Engineer: A methionine on one of the target's helices lies against two tryptophans of the binder. The target is a dehydrogenase from Sulfolobaceae, and the binder is a nanobody, numbered sequentially rather than by an antibody scheme.

The target sequence is MSSNLDPVQIAKMPFTERNDAIMHAFNLLLNLDDKSKLEAFKGLLTALGTKAKDEEYINWCDSTLRVLSMYPDDVIKAVLSLRMKAVSELPKELQEKDQKMVTQVLNGLDPSIKEKILKEMKS

The starting nanobody is EVQLVESGGGLVQAGGSLRLFCAASGFTVNSGWMAWLRQAPGKRREWVADINRGSFINYADSVKDRFTISRDNAKNTVSLQMNSLKPEDTAIYFCARWAVEEDEDDPDDVTLPYYWGQGTQVTVSS

How should I read the effect of a mutation?

Analyst: Every structure and binding effect here is computed, not measured. Each round mutates the current lead, initially the starting nanobody, and compares the variant with it.

Engineer: The binder's Y114, in CDR3, rests against target V87 and Q99 and hydrogen-bonds to D98. What does Y114S do?

Analyst: It is predicted to be severely damaging. No reliable pose emerges, so the serine's contacts are unknown, but such a small polar side chain probably cannot cover the surface beneath the ring.

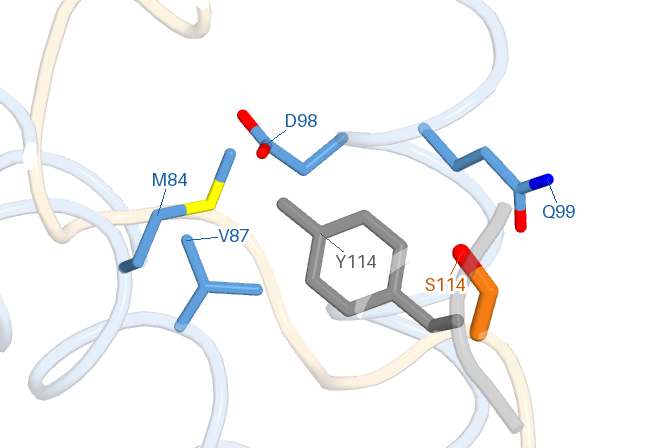
Y114S is overlaid on the earlier design's pose near target M84, V87, D98 and Q99, with the old side chain gray, the new one orange and target residues blue. Dashes in these pictures mark polar contacts in a single prediction; only those that persist from model to model count as bonds in the text.

Engineer: V110, also in CDR3, touches target L106 and L118, and its backbone hydrogen-bonds to N107. How does V110S fare?

Analyst: Predicted affinity is far lower, and the variant cannot be placed with confidence. A hydroxyl is likely a poor substitute for valine's hydrocarbon between the target's leucines.

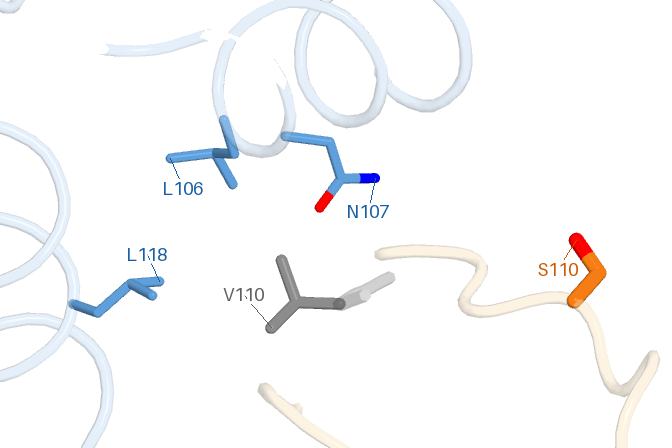
V110S is superimposed on the earlier pose beside target L106, N107 and L118.

Engineer: CDR3's L112 lies against target V102 and M121, with a backbone hydrogen bond to Q99. What about L112W?

Analyst: That is a large predicted loss, with no dependable pose. Tryptophan is hydrophobic too, but its rigid ring may be too bulky for leucine's place.

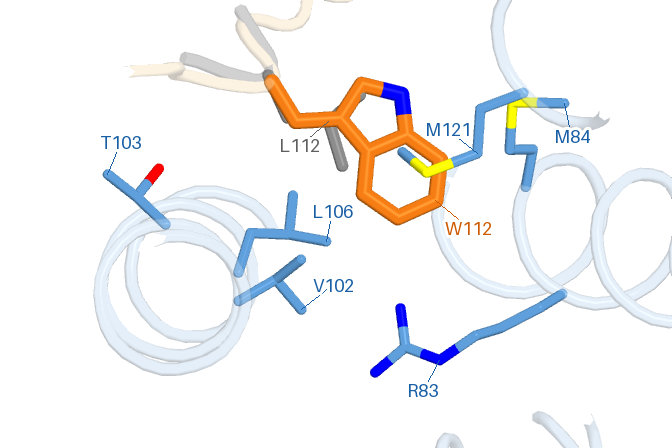
L112W is shown among target M84, V102, T103, L106 and M121.

Engineer: N52, in CDR2, only grazes target K77 and S123. What happens with N52L?

Analyst: The variant is predicted to bind worse, and its placement is uncertain. Asparagine's faint contacts do not explain that, though leucine may be ill suited to these polar neighbors.

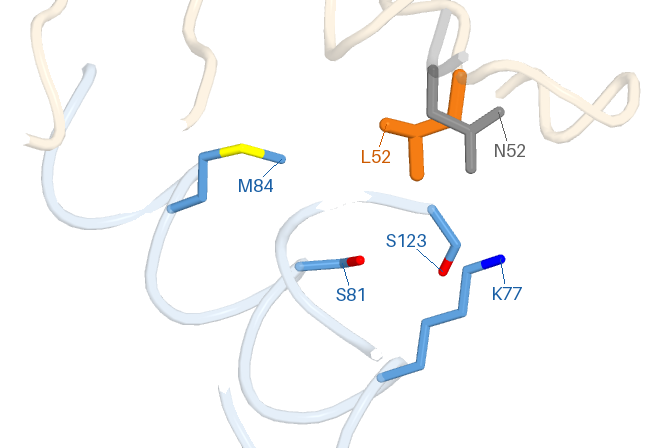
N52L appears with target K77, S81, M84 and S123.

Engineer: W33, in CDR1, presses on target S81 and M84, the methionine I began with. How does W33N compare?

Analyst: It is predicted to be tolerated, with about the same affinity, and is not carried forward. N33 has no stable target contact. Binder L112 picks up target L106, while binder Y114 loses target V87. The ring at 33 seems dispensable in this design.

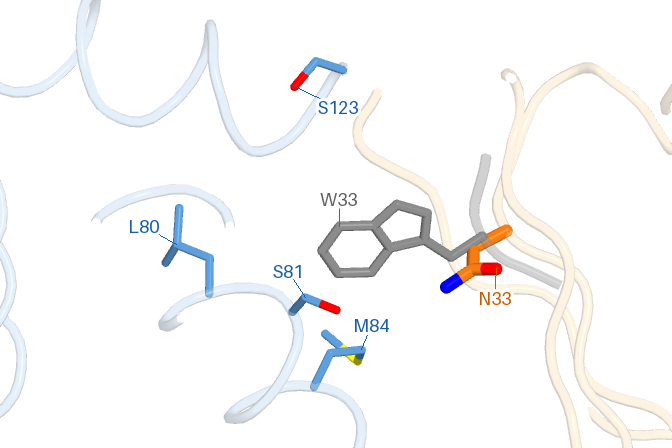
W33N is drawn beside target L80, S81, M84 and S123.

Engineer: CDR2's N58 sits against target K85. What does N58D do?

Analyst: Predicted affinity is higher, and this variant becomes the current lead. D58 forms a salt bridge with target K85. Aspartate is nearly the same size as asparagine, so it probably adds charge attraction without disturbing the fit.

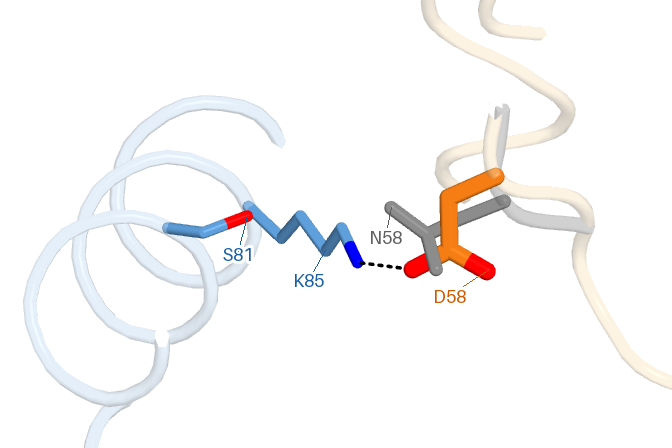
N58D is shown with target S81 and K85.

Engineer: E102, in CDR3, forms a salt bridge with target K122. And E102D?

Analyst: It is predicted to bind far worse, and no trustworthy pose results. The charge is unchanged but the side chain is one carbon shorter, which suggests that reaching the lysine matters.

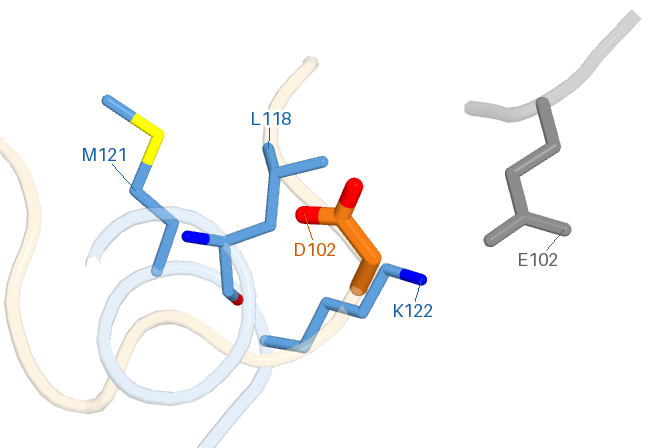
E102D is laid onto the earlier pose near target L118, M121 and K122.

Engineer: The backbone of CDR3's D108 hydrogen-bonds to target K114. How does D108G turn out?

Analyst: The predicted loss is large, and the binding geometry is unresolved. Glycine could in principle keep a backbone bond, so the cause may be the missing charge or a looser loop.

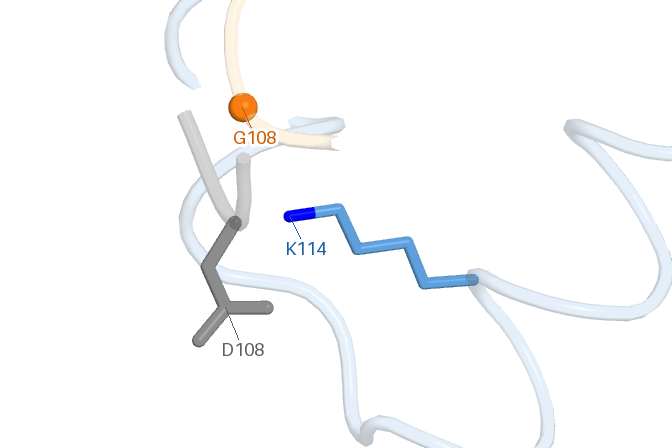
D108G is overlaid on the earlier pose beside target K114.

Engineer: In the current lead, binder L112's only steady contact is its backbone bond to target Q99. What about L112S?

Analyst: Predicted affinity is much lower. S112 merely brushes target Q99, V102, T103, L106 and M121, and the backbone bond is gone. Leucine's bulk may seat the loop so that this bond can form.

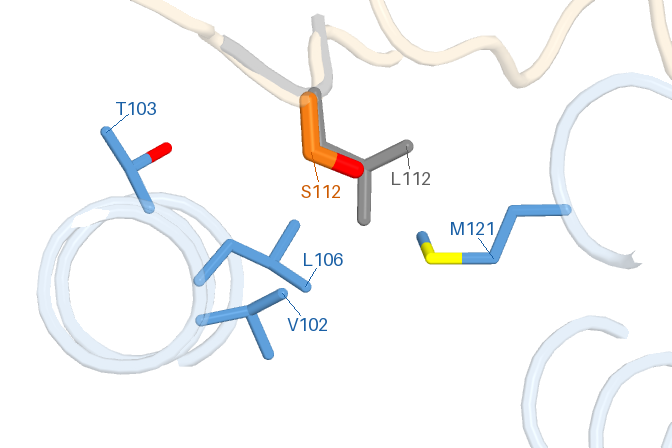
L112S appears among target V102, T103, L106 and M121.

Engineer: Binder V110 still touches target L106 and L118 and bonds through its backbone to N107. What does V110Q do?

Analyst: It is predicted to be very damaging, leaving no credible pose. Glutamine, like serine, brings a polar group to a patch that appears to need a nonpolar one.

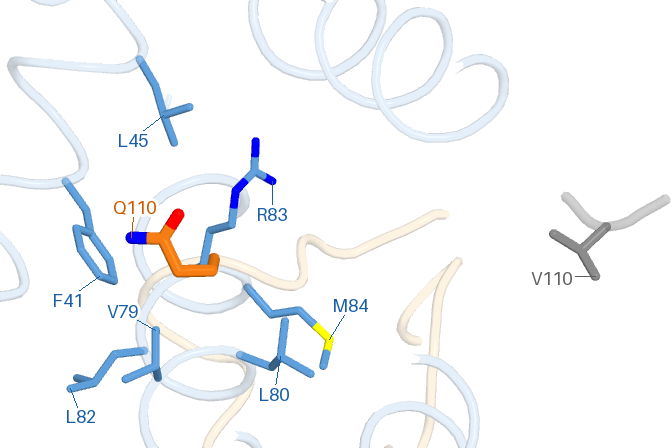
V110Q is superimposed on the earlier pose, with target residues including F41, L45, L80 and M84.

Engineer: How does D108L fare, at the binder position whose backbone bonds to target K114?

Analyst: It is predicted to bind much worse, with no clear placement. Leucine lacks glycine's flexibility, so a looser backbone alone is unlikely to explain both results. Aspartate's polarity or charge may count.

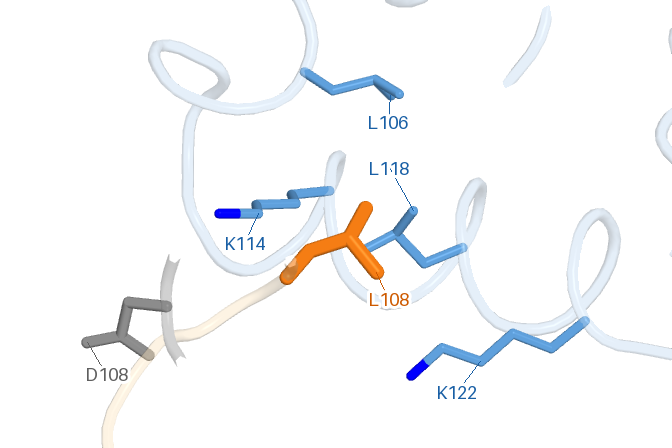
D108L is laid onto the earlier pose near target L106, K114, L118 and K122.

Engineer: What about L112W on the current lead, which carries D58 and has the backbone bond from L112 to target Q99?

Analyst: This is a predicted loss. W112 settles against target M84, V102 and M121, but the bond to Q99 disappears. The ring may displace the backbone. Together with serine's result, that suggests a medium-sized hydrophobic residue fits best.

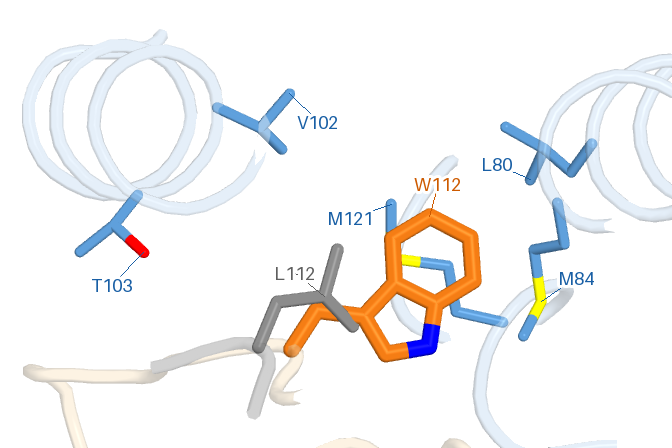
L112W is drawn with target L80, M84, V102, T103 and M121.

Engineer: V110Y puts an aromatic ring where the binder's valine meets target L106 and L118, beside the backbone bond to N107. What follows?

Analyst: Predicted affinity is far lower, and the pose is unreliable. Tyrosine offers nonpolar surface but is probably too large. The substitutions here point to a need for something both compact and hydrophobic.

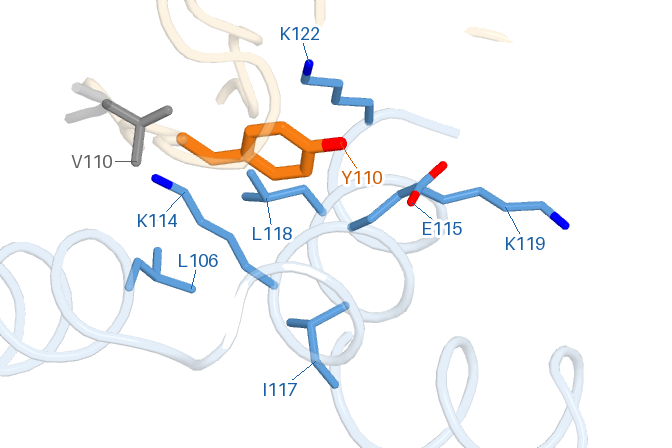
V110Y is overlaid on the earlier pose among target L106, K114, I117, L118 and K122.

Engineer: In the current lead, binder Y114 rests on target V87 and Q99, without the bond to D98. What does Y114V do?

Analyst: Predicted affinity is about unchanged, and the current lead keeps tyrosine. V114 only skims target Q99, and binder framework residue W116 loses its packing and hydrogen bond with target Q95. The contacts do not explain this tolerance. Valine may keep some hydrophobic character that serine lacks, though the two mutations sit in different backgrounds.

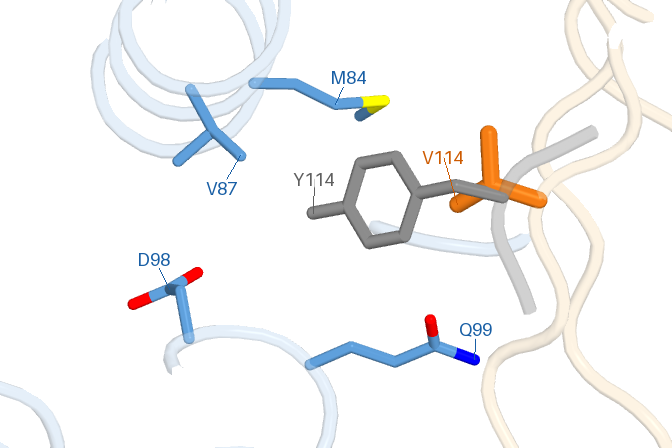
Y114V is shown near target M84, V87, D98 and Q99.

Engineer: D108Q places a neutral polar side chain where the binder's backbone bonds to target K114. How does it compare?

Analyst: It is predicted to be strongly damaging, with no convincing pose. Glycine, leucine and glutamine all remove the carboxylate, which may attract the target's lysine or help shape CDR3. The backbone contact alone cannot tell us which.

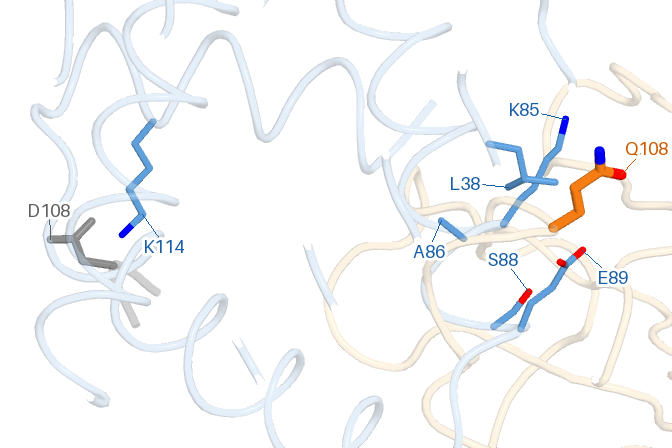
D108Q is superimposed on the earlier pose, with target residues including K85, S88, E89 and K114.

Engineer: P113, in CDR3, makes only glancing contact with target Q99. What happens with P113N?

Analyst: It is predicted to be advantageous and joins N58D in the current lead. N113 hydrogen-bonds to target Q99. The backbone of binder L112 gains a bond to target T103, and binder Y114 regains its bond to target D98, although binder V100 no longer lies against target K122. Asparagine's amide suits a glutamine partner, and removing proline's ring may let its neighbors settle along the helix.

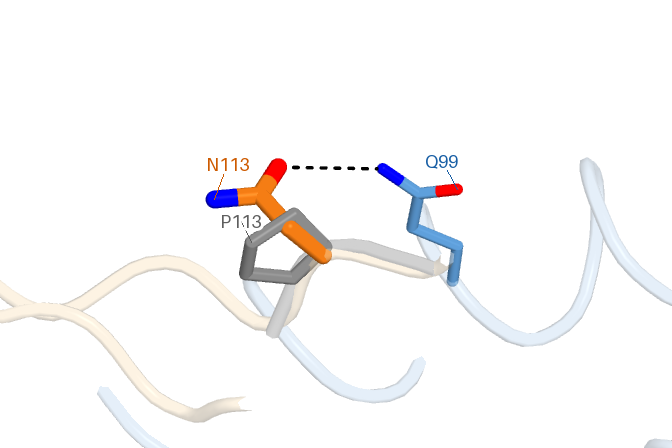
P113N appears beside target Q99.

Engineer: CDR3's W98 lies against target M84 and S88. What about W98M?

Analyst: That is a predicted gain, and it is carried forward. M98 keeps those contacts and also reaches target V87. Binder Y114 adds a backbone bond to target Q99, while binder W33 comes away from target S81. Flexible methionine probably follows this helical surface more closely than a rigid ring can.

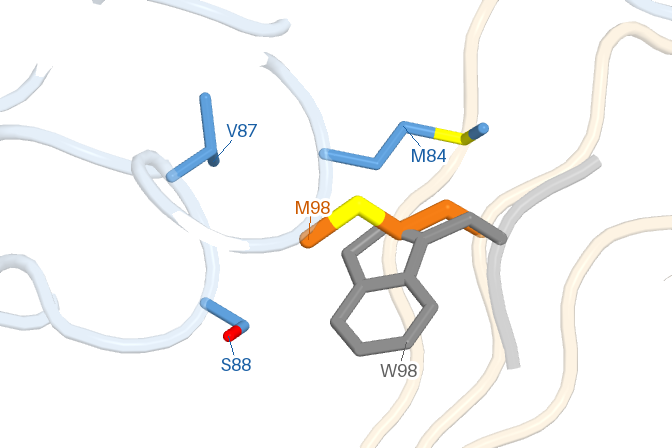
W98M is drawn with target M84, V87 and S88.

Engineer: Which design ranks highest overall?

Analyst: The variant with N58D+W98M+P113N, which has a confidently modelled interface and is predicted to bind far better than the start.

Its sequence is EVQLVESGGGLVQAGGSLRLFCAASGFTVNSGWMAWLRQAPGKRREWVADINRGSFIDYADSVKDRFTISRDNAKNTVSLQMNSLKPEDTAIYFCARMAVEEDEDDPDDVTLNYYWGQGTQVTVSS

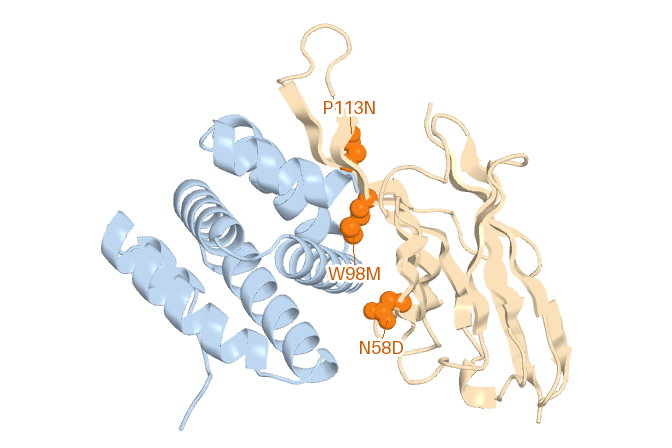
The whole final complex shows the target in pale blue and the binder in pale orange, with the side chains of N58D+W98M+P113N as orange spheres.

Engineer: What does this target want from a binder?

Analyst: The predictions favor a CDR3 that lies along the target's helices with moderately sized hydrophobic side chains. That means methionine at 98 against target M84, V87 and S88, valine at 110 by target L106, and leucine at 112 by target V102. They also favor asparagine at 113 to bond with target Q99. At binder position 114, tyrosine both packs and hydrogen-bonds, although valine is predicted to be tolerated.

Near the target's lysines, they favor acidic binder residues: D58 for K85, the longer E102 for K122, and D108, whose modelled bond to K114 runs through its backbone. The binder's framework residues L37, R45, W47 and W116 contact the target between K85 and Q95, but no round tests them.

The predictions argue against polar or bulky replacements at binder positions 110 and 112, removing the acid at 108, shortening it at 102, serine at 114 and leucine at 52. They favor side chains that fit closely while preserving the loop's backbone hydrogen bonds.